# Minibinder mutations against phosphopantetheine adenylyltransferase

The target was phosphopantetheine adenylyltransferase from Alkalilimnicola ehrlichii.

Target sequence: MAIVAVYPGTFDPLTNGHADLVQRSCRLFDRLIVAVAAYPSPSKRPAFTLDERLALAREVLKDMPGVEVEAFDTLLVDFVRARGATVILRGLRAVSDFEHEFQLASMNRQLIEEVETVFLTPAEQHAYISSSLVREVAALGGDVTRFVPPVVARALARRYSGPNRDGDGDGQGG

Starting binder: MTIAEIIERSDNAIDAPKAILEYVEEKIASGEIDDEDNMLIIRLKGDTFEVEFDGETWYLPLNKVYRRRR

A model of the two together, with the target as the first chain:
């Protein structure tokens, strides 16, 4: 029986930490669906549209066999069930994330009991990278090339270094 | 201290994975662990955490009473 896993997130943008976790998880699952949430967090403005986030993720992950990218706009557990997935994959960046992640996993368990949640730690060099930090640094004119794949770095540069910065809050978080 | 000892000292099934994560982070930071060959995997499957590290697996039932040192 093939093991199908879902790796959900906003991926706004996809970072080297995300890509590393996908690369490392290839050996754990027969099929991995990188599931891009259509709706960003209410407390944040996205750097990229859904279509842009999908295109960037597909370009970054195109050479990883068994990896697919899809959007979802439903409850995660409904998406997981519809794809016949039995695993939800989550990354753990720090100990402080664990209680929150456990709470989410417990909620998902209550909604779809046949699913397991798998937590992986990213490689040390990527452990501190978050999409919100990347957006913040890029919006302030910082160099993000160490934190994201090259195609993402170019997209961020186009997004934030345009000539028209007239008070539209193109910075994220903060 | 070892992962088995961390589990023995933990008050409950939630504290054990946290302490194991701290242990692994310290070992990676010190260079004792090659993170390409020694990945920490934590699975929440049913009512049990399954923790896999360095070729070994521990089972941490959520409803098990862990011993406490007082």
């Amino acid at each position: 029986m093939a093991i199908v896993a879902v790796y959900p997130g906003t991926f706004d943008p996809l970072t080297n930490g995300h890509a590393d976790l996908v690369q490392r998880s290839c050996r754990l699952f027969d099929r991995l669906i990188v599931a891009v949430a259509a709706y960003p967090s209410p407390s944040k403005r996205p750097a990229f549209t859904l279509d842009e986030r999908l295109a960037l993720a597909r370009e970054v992950l195109k050479d990883m066999p068994g990896v697919e990218v899809e959007a979802f706009d439903t409850l995660l557990v409904d998406f997981v069930r519809a794809r016949g997935a039995t695993v939800i994959l989550r990354g753990l960046r720090a100990v402080s994330d664990f209680e929150h992640e456990f709470q989410l996993a417990s909620m998902n368990r209550q909604l779809i009991e046949e699913v397991e949640t798998v937590f992986l730690t990213p490689a040390e060099q990527h452990a501190y990278i978050s999409s919100s930090l990347v957006r913040e640094v890029a919006a302030l004119g910082g160099d993000v090339t160490r934190f994201v794949p090259p195609v993402v770095a170019r997209a961020l540069a186009r997004r934030y270094s345009g000539p028209n910065r007239d008070g539209d809050g193109d910075g994220q978080g903060g | 201290m070892t992962i088995a000892e961390i589990i023995e000292r933990s008050d409950n099934a939630i504290d054990a994975p946290k302490a194991i994560l701290e242990y692994v982070e310290e070992k990676i930071a010190s260079g004792e662990i090659d993170d390409e060959d020694n990945m920490l995997i934590i699975r929440l499957k049913g009512d049990t955490f399954e923790v896999e590290f360095d070729g070994e697996t521990w089972y941490l039932p959520l409803n098990k009473v862990y011993r406490r040192r007082r």

All structures and changes in binding were computed, and none was checked by experiment.

## The strand pairing and neighbouring helix

Round 1, E25L/M39E/L44Y, was expected to enhance affinity and became the incumbent. Binder L25 settled against target A94, while binder E39 traded contact with target L120 for salt bridges to R24 and R27. Binder Y44 kept leucine's contacts with target F102, A105 and T117 and also reached R109. Any of these changes may have helped.

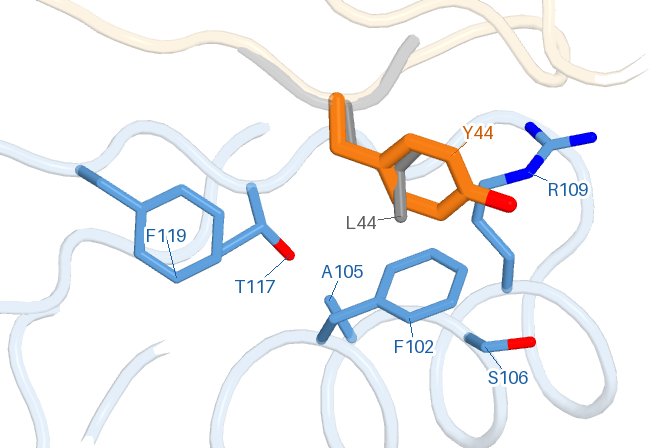
L44Y near target F102, A105 and R109, with the old side chain gray, the new one orange and target residues blue. Here and below, any dashes link polar atoms that lie close in one sampled model; only those that persist from model to model count as bonds in the text.

In round 2, A29E/E39L/Y44L/F49W weakened the modelled interaction. The binder's larger W49 ring reached target F119, but its L39 could not form salt bridges with target R24 and R27, and its L44 lost target R109. Binder E29 also put a negative charge near target E124, a possible source of repulsion.

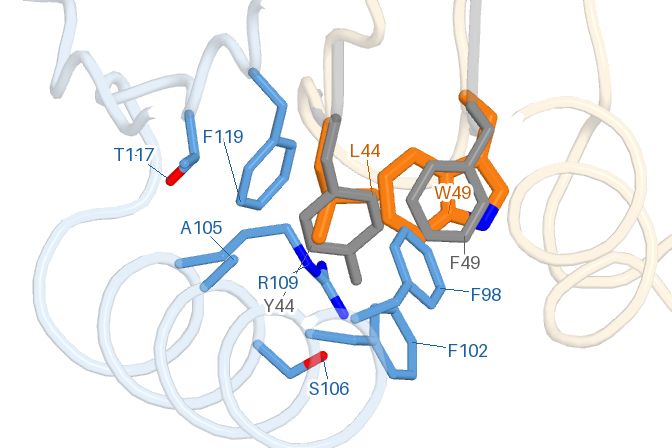
Y44L and F49W beside target F98, F102 and F119.

Round 3, L21F/E22M/E39W, was predicted to bind more weakly. Binder F21 gave up target F98 for A94 and T121, and binder M22 stayed on target V95. The binder's W39 lay against target R24, R27 and L120, but that packing may not have repaid the lost charge pairing.

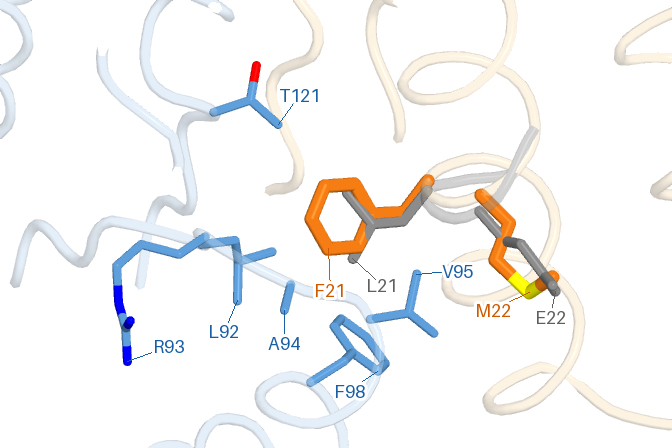
L21F and E22M near target L92, V95 and F98.

Round 4, I28W/E39P/W58F, was expected to reduce affinity sharply. Binder I28 had rested on target E124, and binder E39 had paired with target R24 and R27. Proline removes that charge and restricts the backbone, but the new complex was too uncertain to show a cause.

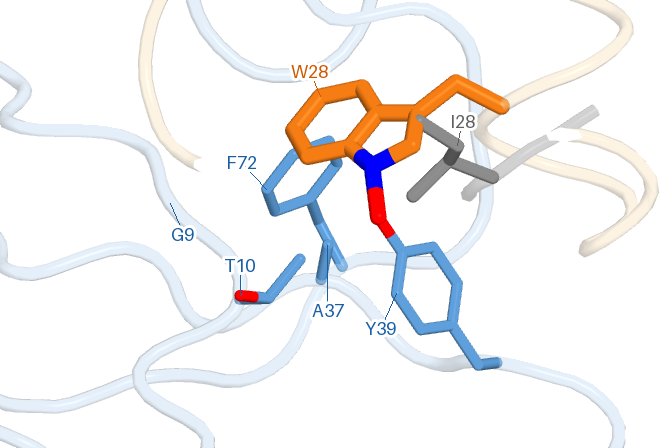
I28W near target T10, Y39 and F72, with the old binder overlaid on the new pose.

With L25E/I28Y/D47E in round 5, the modelled interaction became much weaker. The binder could not be placed reliably. Its L25 had covered target A94, where a charge may be costly, while its I28 had met target E124 and its D47 had paired with target R109.

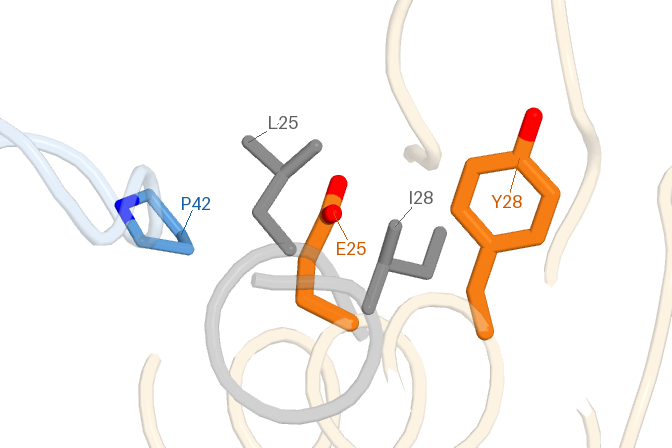
L25E and I28Y near target P42, with the old binder overlaid on the new pose.

Round 6, A29H/D35Y/R43E/Y44H, was predicted to bind far more weakly. Binder R43 had formed a salt bridge with target E116, so reversing its charge could have caused repulsion. The contacts of binder D35 and Y44 were also at stake, and no dependable structure separated these possibilities.

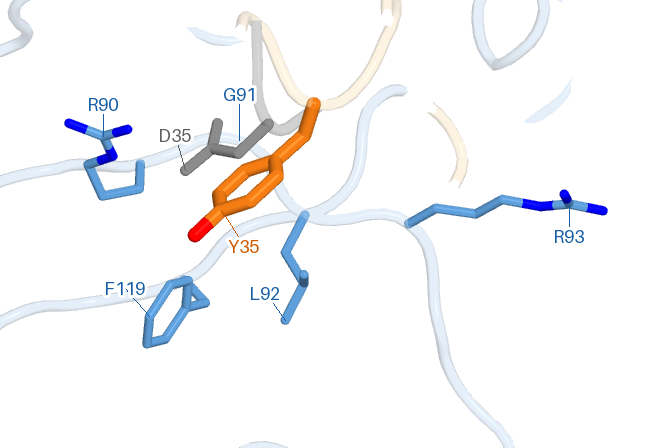
D35Y near target R90, L92 and R93, with the old binder overlaid on the new pose.

## The strand and the helix around target F102

Round 7, S10N/I14Q/I41V, left predicted affinity about the same, and the incumbent stayed. The binder's shorter V41 retained target L120 but lost L28. Binder Q14 still met target F102, and binder N10 made no lasting contact. Packing gained elsewhere may have offset the losses.

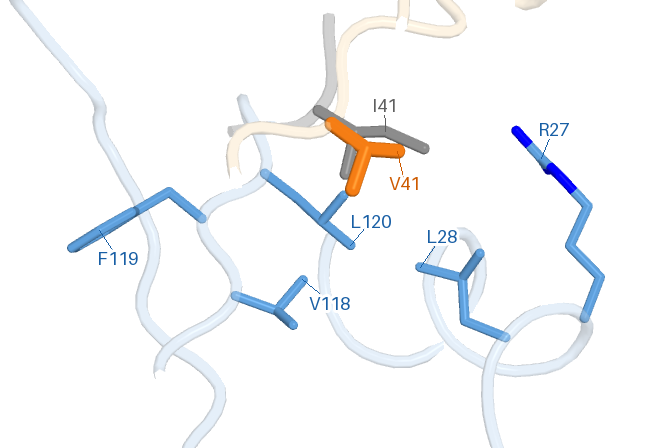
I41V beside target L28, V118 and L120.

In round 8, P17V/D35E/E39Q/Y44V made little difference to the modelled interaction and was not kept. Binder V17 and E35 preserved the earlier contacts. Binder V44 exchanged target A105 and R109 for F119 while holding F102. Salt bridges from binder positions 39, 43 and 47 disappeared, suggesting that they were not essential.

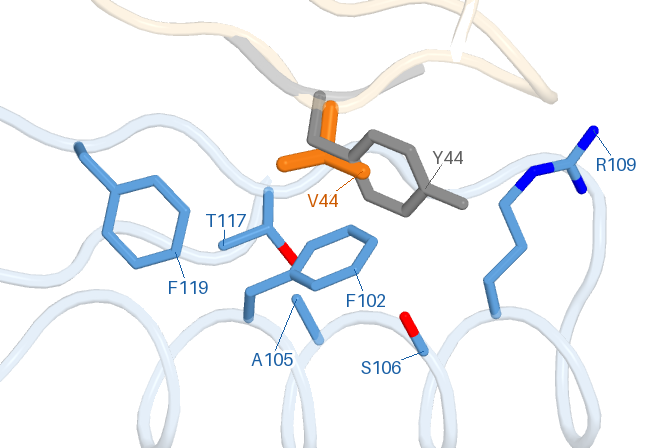
Y44V among target F102, A105 and F119.

Round 9, A29K/I42M/Y44T, was expected to reduce affinity. Binder M42 added contact with target F98. Binder T44 gained a hydrogen bond to the backbone of target T117 but lost A105 and R109. Valine had lost those too without a net penalty, so threonine's polarity or the accompanying mutations may have mattered more than its size.

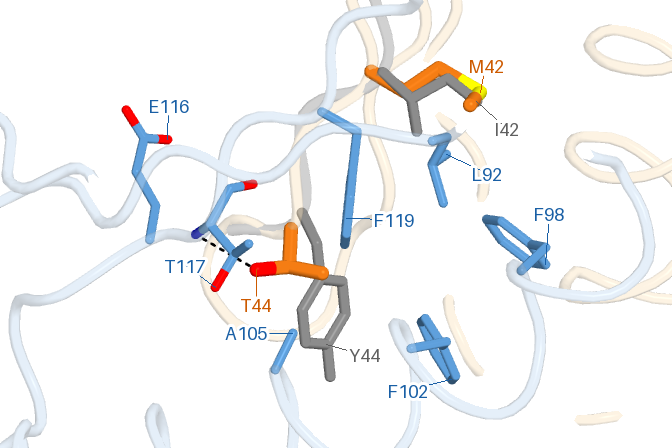
Y44T and I42M near target F98, F102, T117 and F119.

Much weaker binding was predicted for E22F/L25V/R43S/Y44W in round 10. Serine removed the binder charge that had paired with target E116, and tryptophan may have been too bulky beside target F102 and A105. Both explanations were tentative because the binder's placement was uncertain.

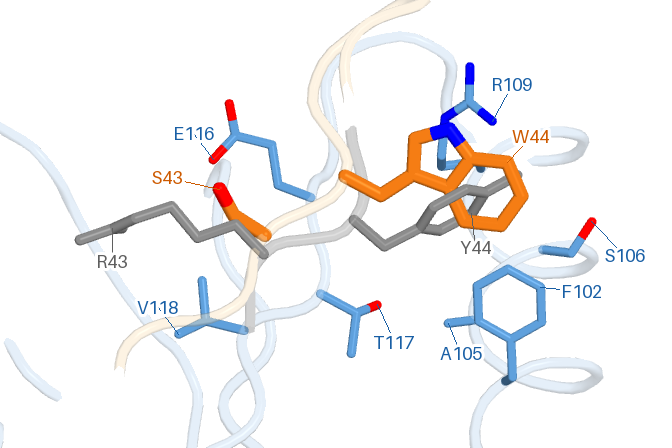
Y44W and R43S near target F102, R109 and E116.

Round 11, A4K/E39Q/Y44L, was predicted to bind more tightly and replaced the incumbent. Binder Q39 left the target's arginines for L120, binder L44 lay on target F102 and A105, and the backbone of binder G46 gained a hydrogen bond to target R109. Binder K4 had no persistent contact. Y44L had also appeared in the unfavourable round 2, so it could not take the credit alone.

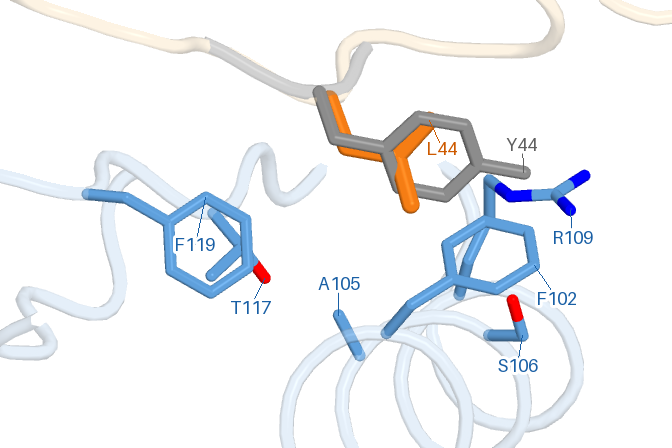
Y44L beside target F102, A105 and R109.

## The binder helix, aromatic patch and flanking loops

In round 12, P17V/E22Q/I28Y/Y59P made the modelled interaction much stronger and was carried forward. Binder V17, Q22 and Y28 kept the same target partners, F98, V95 and E124 respectively, and binder P59 made no stable contact. Binder D35 gained a salt bridge to target R24, while binder R43 lost its bridge to target E116. These contacts did not explain so large a gain, and neither P17V nor I28Y had brought one in earlier combinations.

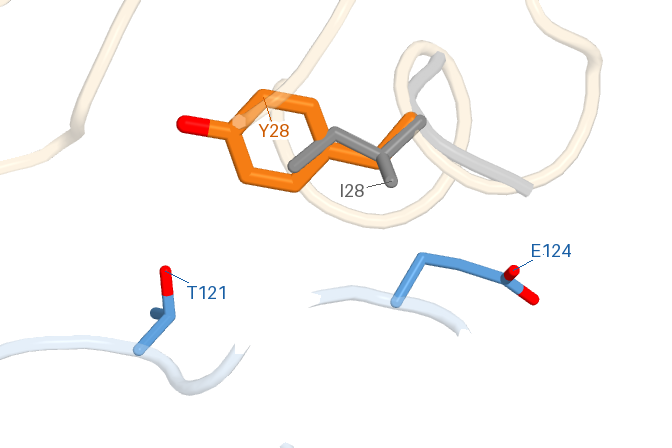
I28Y beside target T121 and E124.

Round 13, I42W/F49V/L62W, was expected to reduce affinity greatly. The original binder residues had together covered target F98, F102 and F119. Adding tryptophans while shrinking F49 may have spoiled the fit to this aromatic patch or the binder's own core, though no trustworthy pose emerged.

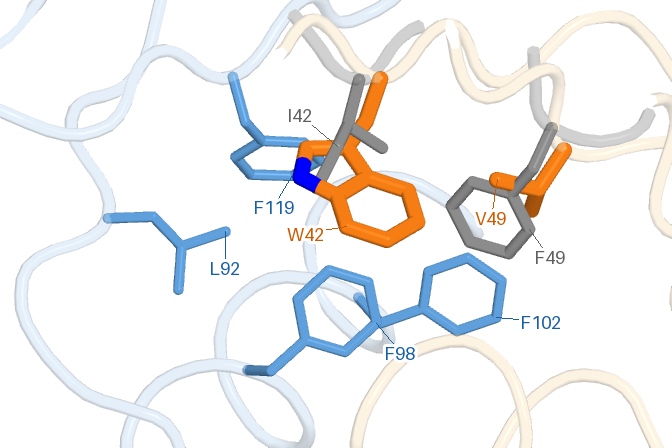
I42W and F49V near target F98, F102 and F119.

Slightly weaker binding was predicted in round 14, for I14V/L25Q/D35E. Binder Q25 replaced packing against target A94 and T121 with a hydrogen bond to the R93 backbone. Binder E35 lacked aspartate's salt bridge to target R24, although binder E36 formed one and binder V14 reached target F98, which perhaps softened the loss.

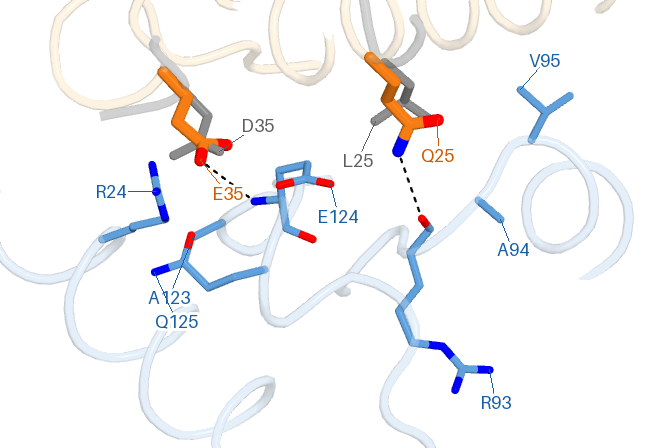
D35E and L25Q near target R24, R93 and E124.

Round 15, A29V/L44T/G46D, weakened the modelled interaction by a wide margin. Binder T44 hydrogen-bonded to target T117 but lost leucine's packing against F102, A105 and R109. Binder D46 kept the backbone bond to target R109. As in round 9, threonine seemed a poor match for this largely nonpolar site, though it was never tested alone.

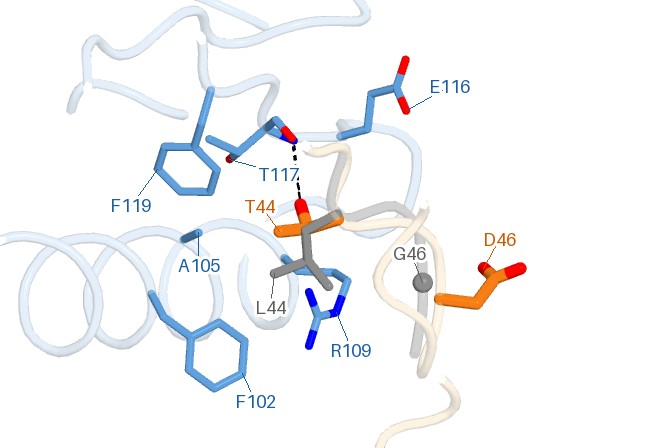
L44T and G46D near target F102, R109 and T117.

In round 16, A29N/D35E/I42F was expected to reduce affinity. Binder F42 kept its backbone pairing with target F119 and reached L92, but binder Q22, L25 and Y28 lost target V95, A94 and E124 respectively. The larger ring may have displaced the helix. Binder E35 again lacked the salt bridge to target R24.

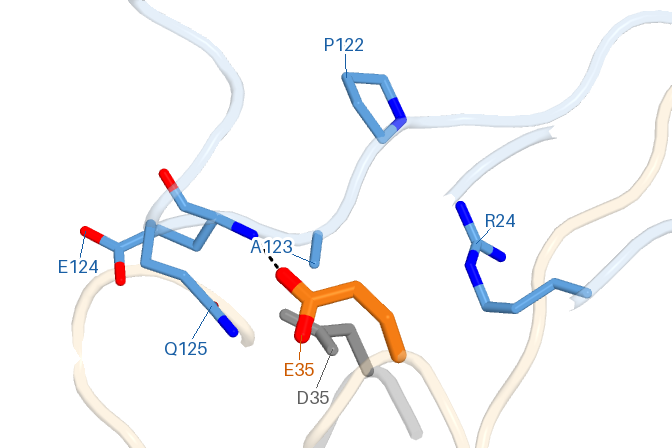
D35E beside target R24, A123 and E124.

Round 17, I14N/Q22F/R43H/G46Q, was predicted to bind more weakly. Binder N14 put a polar amide against target F98 and F102, binder F22 remained on target V95, and binder H43 met target V118. Elsewhere, binder Y28, D35 and D47 lost contacts with target E124, A123 and R109, which may have outweighed the additions.

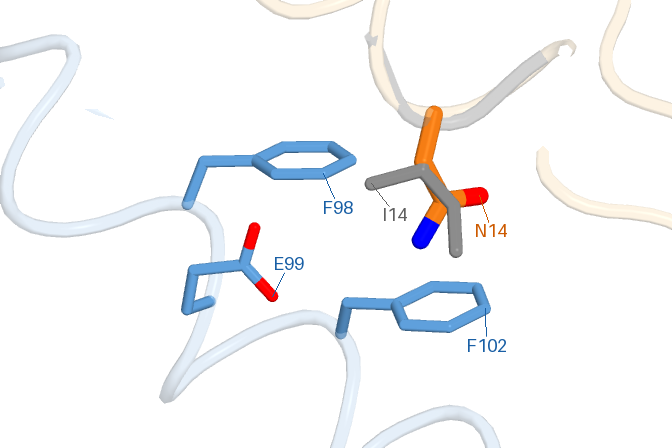
I14N beside target F98, E99 and F102.

## The whole interface

The best design came from round 12 and was predicted to bind far more tightly than the start. It carried A4K/P17V/E22Q/E25L/I28Y/M39Q/Y59P.

Final binder: MTIKEIIERSDNAIDAVKAILQYVLEKYASGEIDDEDNQLIIRLKGDTFEVEFDGETWPLPLNKVYRRRR

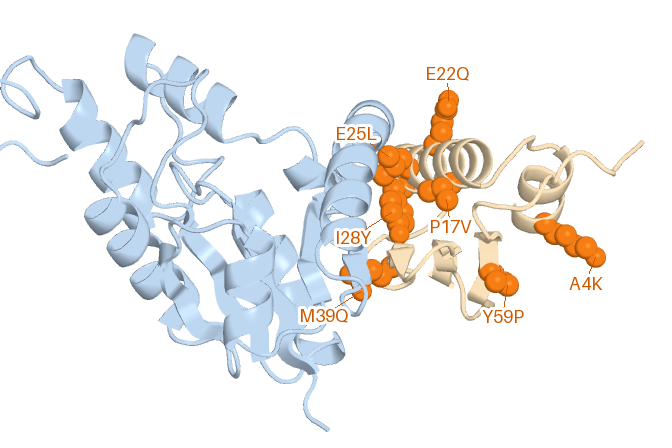
The final complex, with the target pale blue, the binder pale orange and side chains that differ from the start as orange spheres.

The predictions favoured a binder strand whose backbone paired with target F119 and T117 through positions 42 and 44, ideally isoleucine and leucine. Tyrosine and valine were also tolerated at 44. Nonpolar binder residues I14, V17, F49 and L62 covered target F98 and F102, and binder I41 met target L28 and L120. Along the binder helix, L21 and L25 covered target L92, A94 and V95, while Y28 rested on target E124.

At the rim, the favoured design paired binder K18, D35 and D47 with target E99, R24 and R109. Salt bridges from binder positions 39 and 43 appeared dispensable, and neutral glutamine served at 39.

Because mutations always came in groups, individual preferences remained inferences. The predictions disfavoured combinations that put threonine at binder position 44, made position 25 polar, replaced I42 or F49, or added tryptophan at the interface.